# Editing a minibinder against Mycoplasma-family endoribonuclease YbeY

Target, YbeY from Mesomycoplasma: MKNKVNFLNQSKKAFFYRRQFQQILNLVQESENLDYLLTLDLTFVEANYMQKMCKTYKNKDYIADVLSFPDFLVNKQNGKKLAFIGEILMCPETIYYQAQSYQHTNKREFCYMFTHSVFHLLNYDHIDEQEAKIMHEKVEKIMQKMEIYR

Starting minibinder, 71 residues: DDRDRVRLSFAVLAPVRDRRGRDRERYVIVDLFMPRDVGERLLALYEAERRRGPVSIDGLAELLAEALAAR

A model of the two together, with the target as the first chain:
Amino acid sequence: MKNKVNFLNQSKKAFFYRRQFQQILNLVQESENLDYLLTLDLTFVEANYMQKMCKTYKNKDYIADVLSFPDFLVNKQNGKKLAFIGEILMCPETIYYQAQSYQHTNKREFCYMFTHSVFHLLNYDHIDEQEAKIMHEKVEKIMQKMEIYR
Amino acid sequence: DDRDRVRLSFAVLAPVRDRRGRDRERYVIVDLFMPRDVGERLLALYEAERRRGPVSIDGLAELLAEALAAR
Repeated sequence: MKNKVNFLNQSKKAFFYRRQFQQILNLVQESENLDYLLTLDLTFVEANYMQKMCKTYKNKDYIADVLSFPDFLVNKQNGKKLAFIGEILMCPETIYYQAQSYQHTNKREFCYMFTHSVFHLLNYDHIDEQEAKIMHEKVEKIMQKMEIYR
Repeated sequence: DDRDRVRLSFAVLAPVRDRRGRDRERYVIVDLFMPRDVGERLLALYEAERRRGPVSIDGLAELLAEALAAR
């Protein structure tokens, strides 16, 4: 058994960072000292699907870049726990726009947002300002281990 | 200036299909990237509404429209 990103691309954009996403999931599992392995579903979607999901179709400038759907389903096999931690929808179009706005590489932005979403799946209760700062710091630690810099 | 932007995360209740194909109301975390003035107003509106109970995904969209109308 191993950590697994179950990827489905339902967007028009090609995607190049599957290996990096799998490495990130491994690093998160290790850095959080979890006694379970992680699985999740990741789907790339078009901007109009994201607008429909978020009811923001009237204002295209505010399309969500990521939706995270926490769940937690544990299966035990051979003394090891495997947890499905949820689903992530990513919108490549808005992530590309975000990368330009922050003057980040596309690799940096996609990897940052994936890591950010994995931490959301692990801690879904709420995000206040202090918790957001802690989560940003955790994401940055993973980015440094991946050697993906600002 | 619309270049001064923030990313904010909002936990909302939304109808979603679970792994077994059933529709359920679940927490969803919505990540939005928006101008700082809009984001700060939206966050304040969201926090006020959260004191009354969970915010639905439709409710978040309504709060966003209100935050935008104040620009």

In the starting model, the binder's second strand paired with the target's Asp65–Ser68 strand through backbone hydrogen bonds. Its first strand reached the target helix carrying Glu109, Met113, His116 and His120, while its second helix lay against target Cys54, Lys55 and Tyr62. All structures and outcomes here come from a structure prediction model's assessment of the interface, not from measurement.

## 1. A11P

With A11P in the first strand, the candidate was an about equally good predicted binder, and the edit was not kept. Binder Ala11 had no steady target contact, and proline only grazed target Asp125 and Ile127.

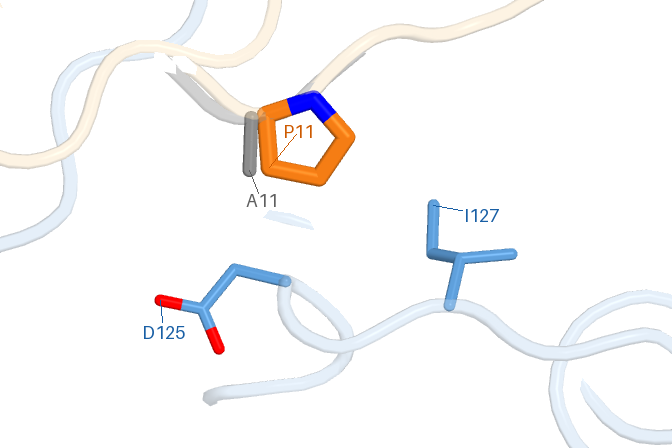
A11P, with the old side chain in gray, the new in orange, and target Asp125 and Ile127 in blue. The close-ups each come from a single predicted structure, whose polar contacts are dashed; only those that persist from model to model count as bonds in the text.

## 2. D31N

D31N, in the second strand, gave a poorer predicted binder. Asparagine preserved the backbone pairing with target Asp65 and Val66 and removed a close approach of like charges at Asp65, but lost the hydrogen bond to target His116. Aspartate's charge may suit this histidine-rich neighborhood.

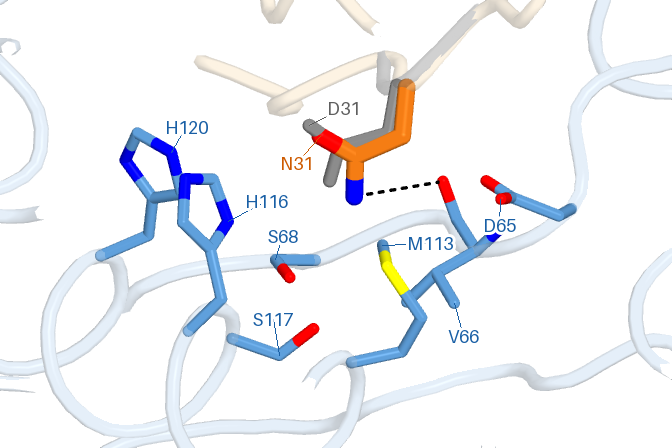
D31N beside target Asp65, Val66, Met113 and His116.

## 3. R19L, I29L, V30K, M34L

The candidate combining R19L in a loop with I29L, V30K and M34L in the second strand was expected to be a much weaker binder. It could not be placed reliably on the target. The original residues had touched target Phe84, His120, Leu67 and Tyr62, respectively. Putting lysine against nonpolar Leu67 may have been costly, but no edit was isolated.

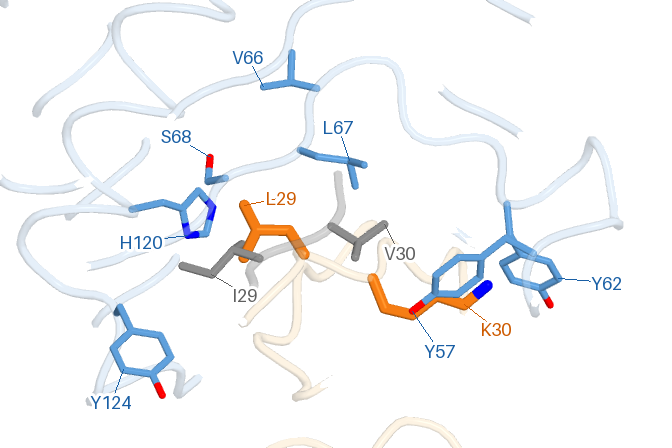
I29L and V30K with target Leu67, Ser68, His120 and Tyr124.

## 4. R26M, V28Q, D31W

A much poorer predicted binder came from the second-strand edits R26M, V28Q and D31W. The modelled complex was too uncertain to read new contacts. Methionine cannot form binder Arg26's salt bridges to target Asp71 and Glu87, glutamine is a polar partner for target Leu67 and Phe69, and tryptophan is far bulkier than aspartate. Any of these could have contributed.

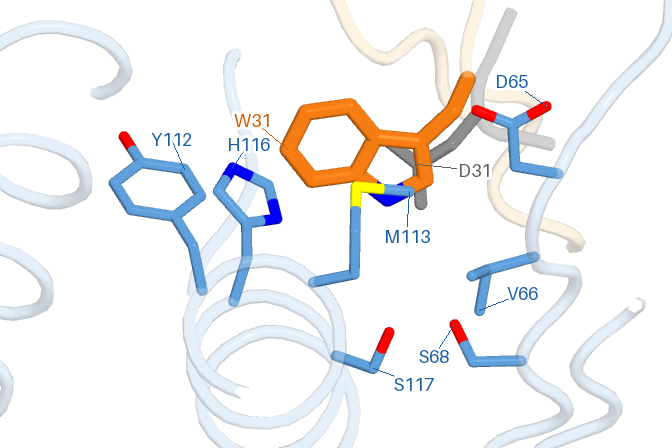
D31W among target Asp65, Val66, Met113 and His116.

## 5. R7K, I29Y, M34Y, P35I

Together, the strand edits R7K, I29Y, M34Y and P35I made a poorer predicted binder. Binder Lys7 lacked arginine's salt bridge to target Glu109, and Tyr29 exchanged target Tyr124 for Pro70. Binder Tyr34 still met target Tyr62, but Ile35 hardly reached it. Binder Asp31 also lost its hydrogen bond to target His116, leaving several possible causes.

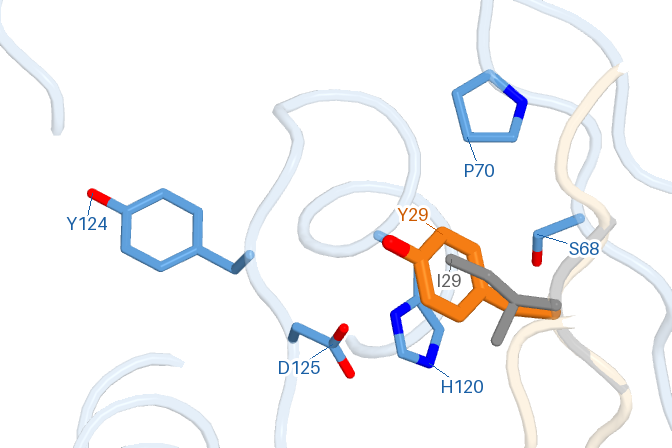
I29Y near target Ser68, Pro70, His120 and Tyr124.

## 6. R5L, F33W, L68Q

With R5L and F33W in the strands and L68Q in the second helix, this candidate was expected to be a weaker binder. Binder Phe33 had rested against target Tyr97, Gln98, Ser101 and Tyr102. Tryptophan kept only Gln98 of these and paired its backbone with target Ile63. Binder position 5 stayed marginal, and Gln68 hydrogen-bonded to target Tyr62 but left Asn59. The new bonds apparently did not compensate.

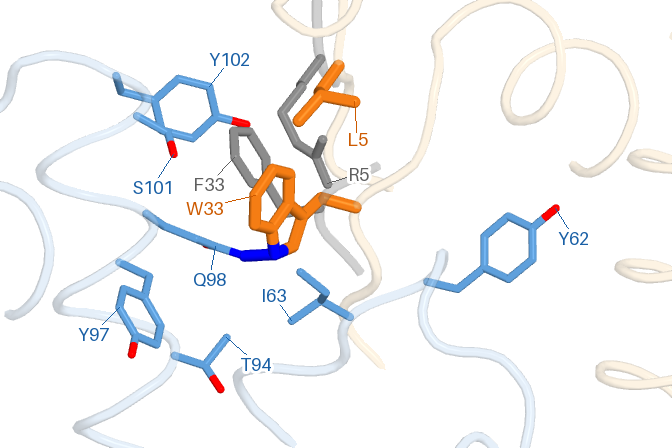
F33W and R5L with target Ile63, Tyr97, Gln98 and Tyr102.

## 7. L68A

L68A, in the second helix, produced a better predicted binder and became the best design so far. Alanine gave up target Asn59 but stayed against Tyr62, which now also touched binder Val38. The smaller side chain may have let both binder helices settle around that ring.

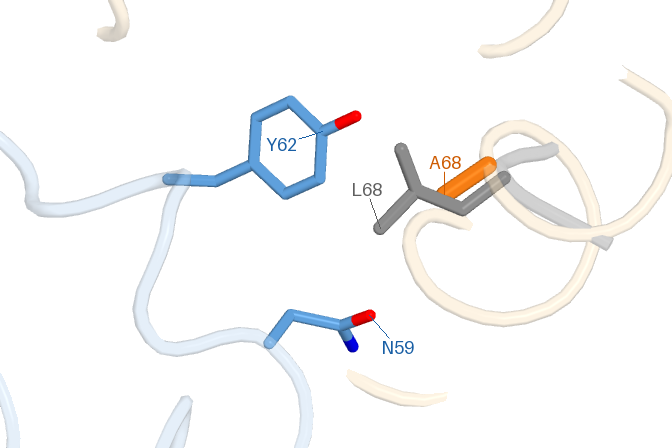
L68A beside target Asn59 and Tyr62.

## 8. R26Q, D31E, L32K, D58S

Adding R26Q, D31E and L32K in the second strand and D58S in the second helix gave a poorer predicted binder than candidate 7. Binder positions 26 and 58 lost their salt bridges to target Asp71 and Lys55, and Val38 left target Tyr62. These losses may have outweighed binder Lys32's new salt bridge to target Asp65 and Glu31's added hydrogen bond to target Ser117.

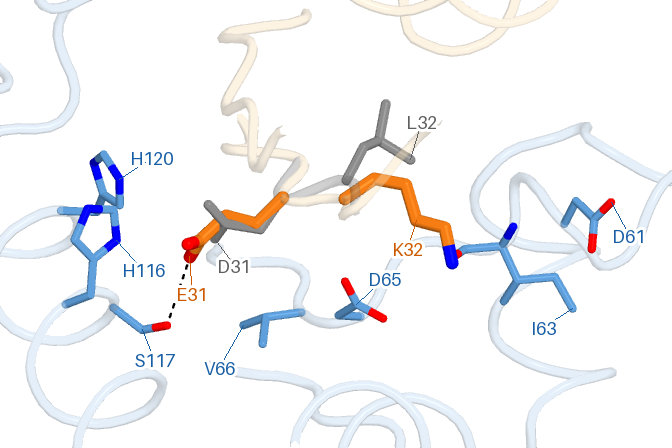
D31E and L32K with target Ile63, Asp65, His116 and Ser117.

## 9. F33V, I57A, A65P

F33V, with I57A and A65P in the second helix, was expected to yield a far weaker binder. Binder Val33 retained only target Gln98, Ala57 scarcely reached target Cys54, and Pro65 met target Tyr57. Binder Arg26, Asp31 and Val38 lost interactions too. Proline lacks the backbone NH that a helix uses, so distortion is one possible explanation.

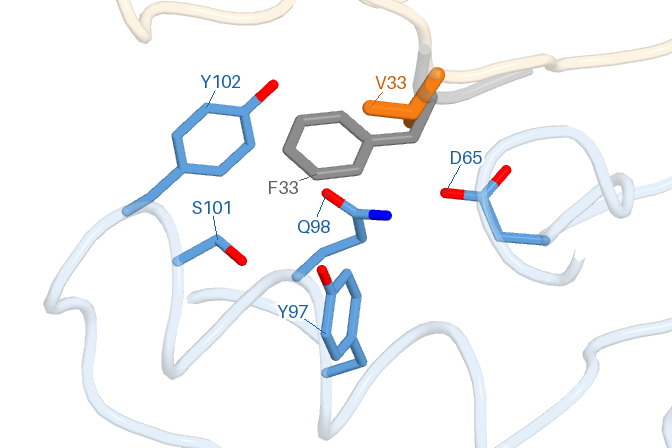
F33V facing target Tyr97, Gln98, Ser101 and Tyr102.

## 10. L32Q, E47R, G59V

The candidate carrying L32Q in the second strand and E47R and G59V in the helices was a better predicted binder, and all three edits were carried forward. Binder Gln32 kept leucine's contact with target Ala64, and also lay against target Tyr62 and hydrogen-bonded to its backbone. Neither helix position touched the target steadily before or after, making Gln32 the likeliest contributor, though an unproven one.

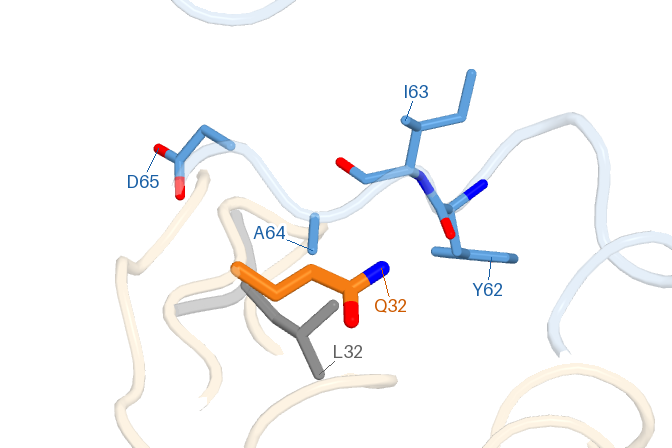
L32Q alongside target Tyr62, Ile63 and Ala64.

## 11. R7A, D31A, A68E

Against candidate 10, R7A, D31A and A68E made a poorer predicted binder. Removing binder Arg7 erased salt bridges to target Asp65 and Glu109, Ala31 kept only its backbone pairing, and Glu68 no longer held target Tyr62. The binder shifted, and its Arg5 took over target Glu109. Strand pairing alone seemed insufficient to fix its position.

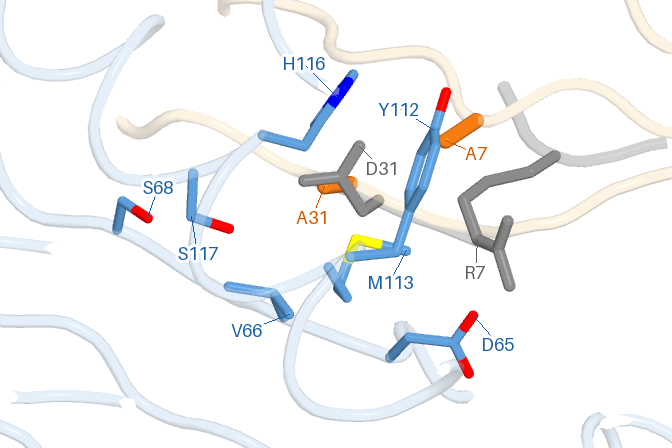
D31A and R7A with target Asp65, Val66, Met113 and His116.

## 12. L13R, V16F, F33G, L43V

With L13R, V16F, F33G and L43V, the candidate was expected to be a stronger binder and became the best design so far. In the first strand, binder Val16 had touched only target Phe69, whereas phenylalanine also reached nonpolar Met53 and Leu89. Binder Gly33 traded ring contacts with target Gln98 and Tyr102 for a backbone hydrogen bond to Asp65.

Binder Arg19 newly engaged target Asn6, Leu8 and Asp41, while binder positions 13 and 43 remained without steady contacts. Fuller hydrophobic burial plausibly helped, but the edits were not tested separately.

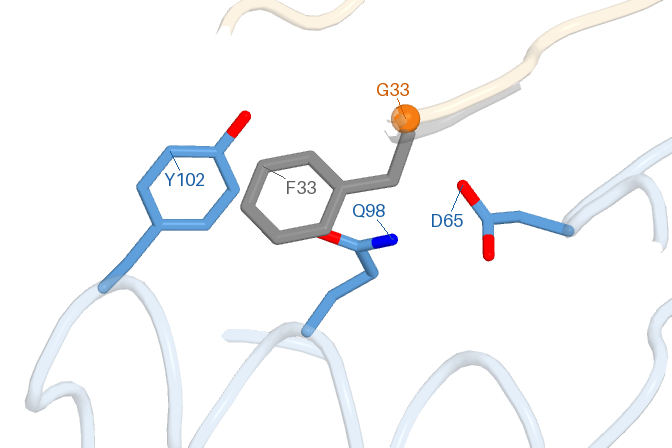
F33G near target Asp65, Gln98 and Tyr102.

## 13. Y27F

Y27F, in the second strand, left a comparable predicted binder and was not adopted. Tyrosine had skimmed target Ser68, Phe69 and Pro70, and phenylalanine settled against Pro70. The hydroxyl appeared to matter little.

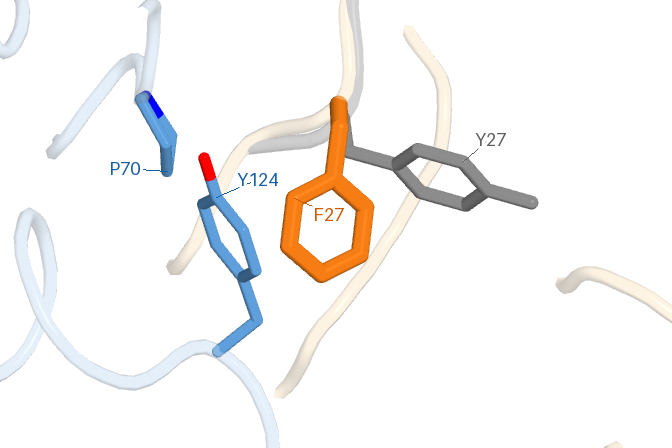
Y27F beside target Pro70 and Tyr124.

## 14. F16Q, V28I, D31E, Q32R

The strand edits F16Q, V28I, D31E and Q32R resulted in a much poorer predicted binder. Binder Gln16 lost target Met53 and Leu89, Ile28 lost target Leu67, and Arg32 lost target Ile63 and Ala64. Although binder Glu31 hydrogen-bonded to target His116 and Ser117, the binder shifted and its Arg19 left target Asn6 and Leu8. Reduced nonpolar contact probably contributed.

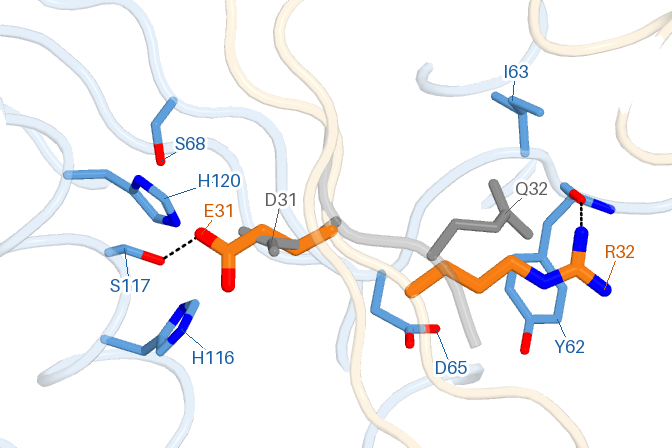
D31E and Q32R with target Tyr62, Ile63, His116 and Ser117.

## 15. Q32R

On its own, Q32R was expected to give a weaker binder. Arginine kept the hydrogen bond to target Tyr62's backbone and added a salt bridge to Asp61, but left Ile63 and Ala64. Binder Ile29, Met34 and Ile57 also lost contacts, suggesting that accommodating the long, charged side chain disturbed the wider fit.

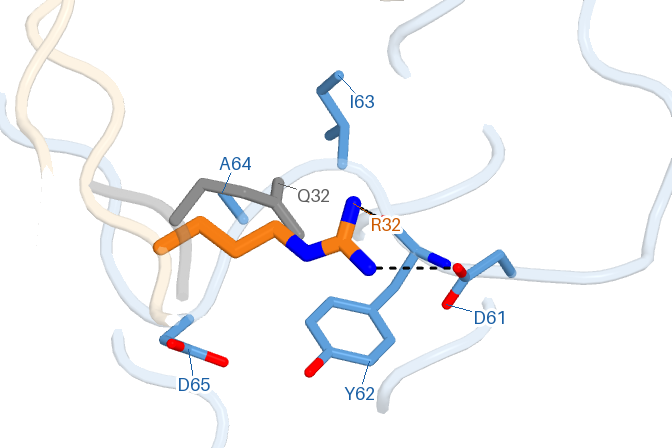
Q32R along target Asp61, Tyr62, Ile63 and Ala64.

## 16. V28L

V28L, in the second strand, made a poorer predicted binder. Both side chains touched target Leu67 and Phe69, so local contacts do not explain the result. Binder Arg19 lost target Asn6, Leu8 and Leu42, perhaps because the extra bulk displaced its loop.

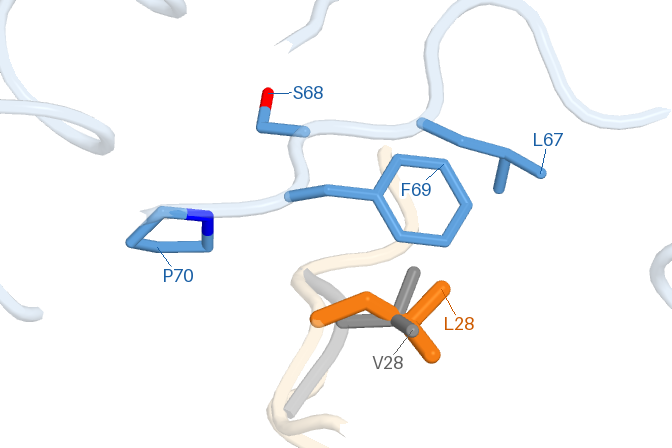
V28L against target Leu67 and Phe69.

## 17. Q32N

The Q32N candidate was expected to be about as strong a binder as the best design so far, which stayed unchanged. Asparagine retained the hydrogen bond to target Tyr62's backbone and the contact with Ala64, though not Ile63. A shorter neutral amide apparently sufficed.

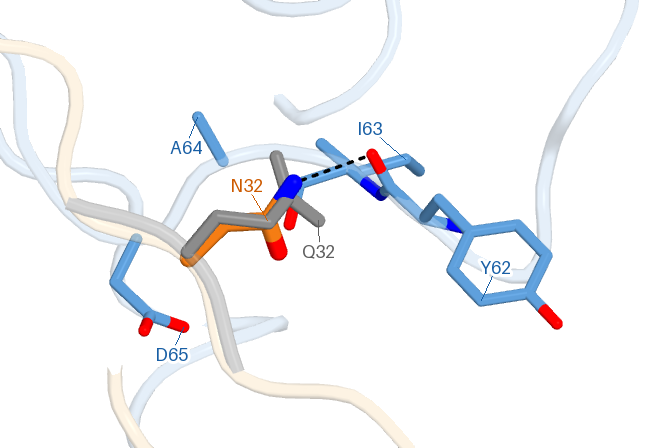
Q32N beside target Tyr62, Ile63 and Ala64.

## The resulting design and what the predictions favor

Candidate 12 was best overall and a far better predicted binder than the start. It carried L13R, V16F, L32Q, F33G, L43V, E47R, G59V and L68A.

Final sequence: DDRDRVRLSFAVRAPFRDRRGRDRERYVIVDQGMPRDVGERLVALYRAERRRGPVSIDVLAELLAEAAAAR

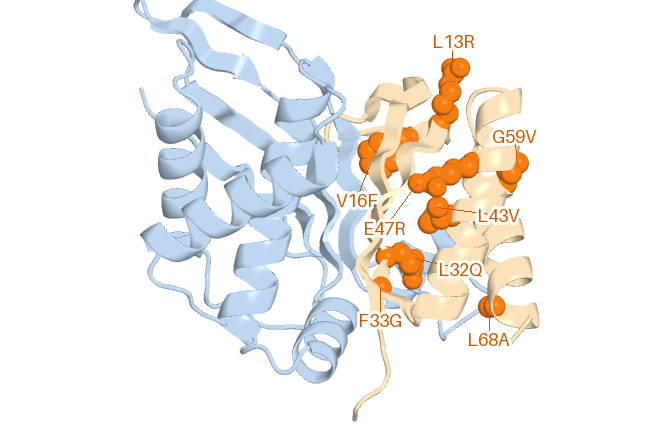
The final complex, with the target in pale blue, the binder in pale orange, and side chains differing from the start as orange spheres.

The predictions favor a binder strand paired with target Asp65–Ser68 through positions 29 and 31. Single edits support valine over leucine at binder position 28, aspartate over asparagine at 31, a neutral amide over arginine at 32, and alanine over leucine at 68, beside target Tyr62.

Less directly, grouped edits favor phenylalanine at binder position 16 for the target's Met53, Phe69 and Leu89 patch, and arginines at 7, 19 and 26 facing target Glu109, Asp41 and Glu87. Binder position 33 need not be aromatic.

The predictions argue against replacing binder Asp31 and, more tentatively, against polar side chains at 16, 28 or 30 and proline within the second helix. Here, an extra salt bridge or hydrogen bond was often not enough to improve predicted binding when the surrounding fit loosened.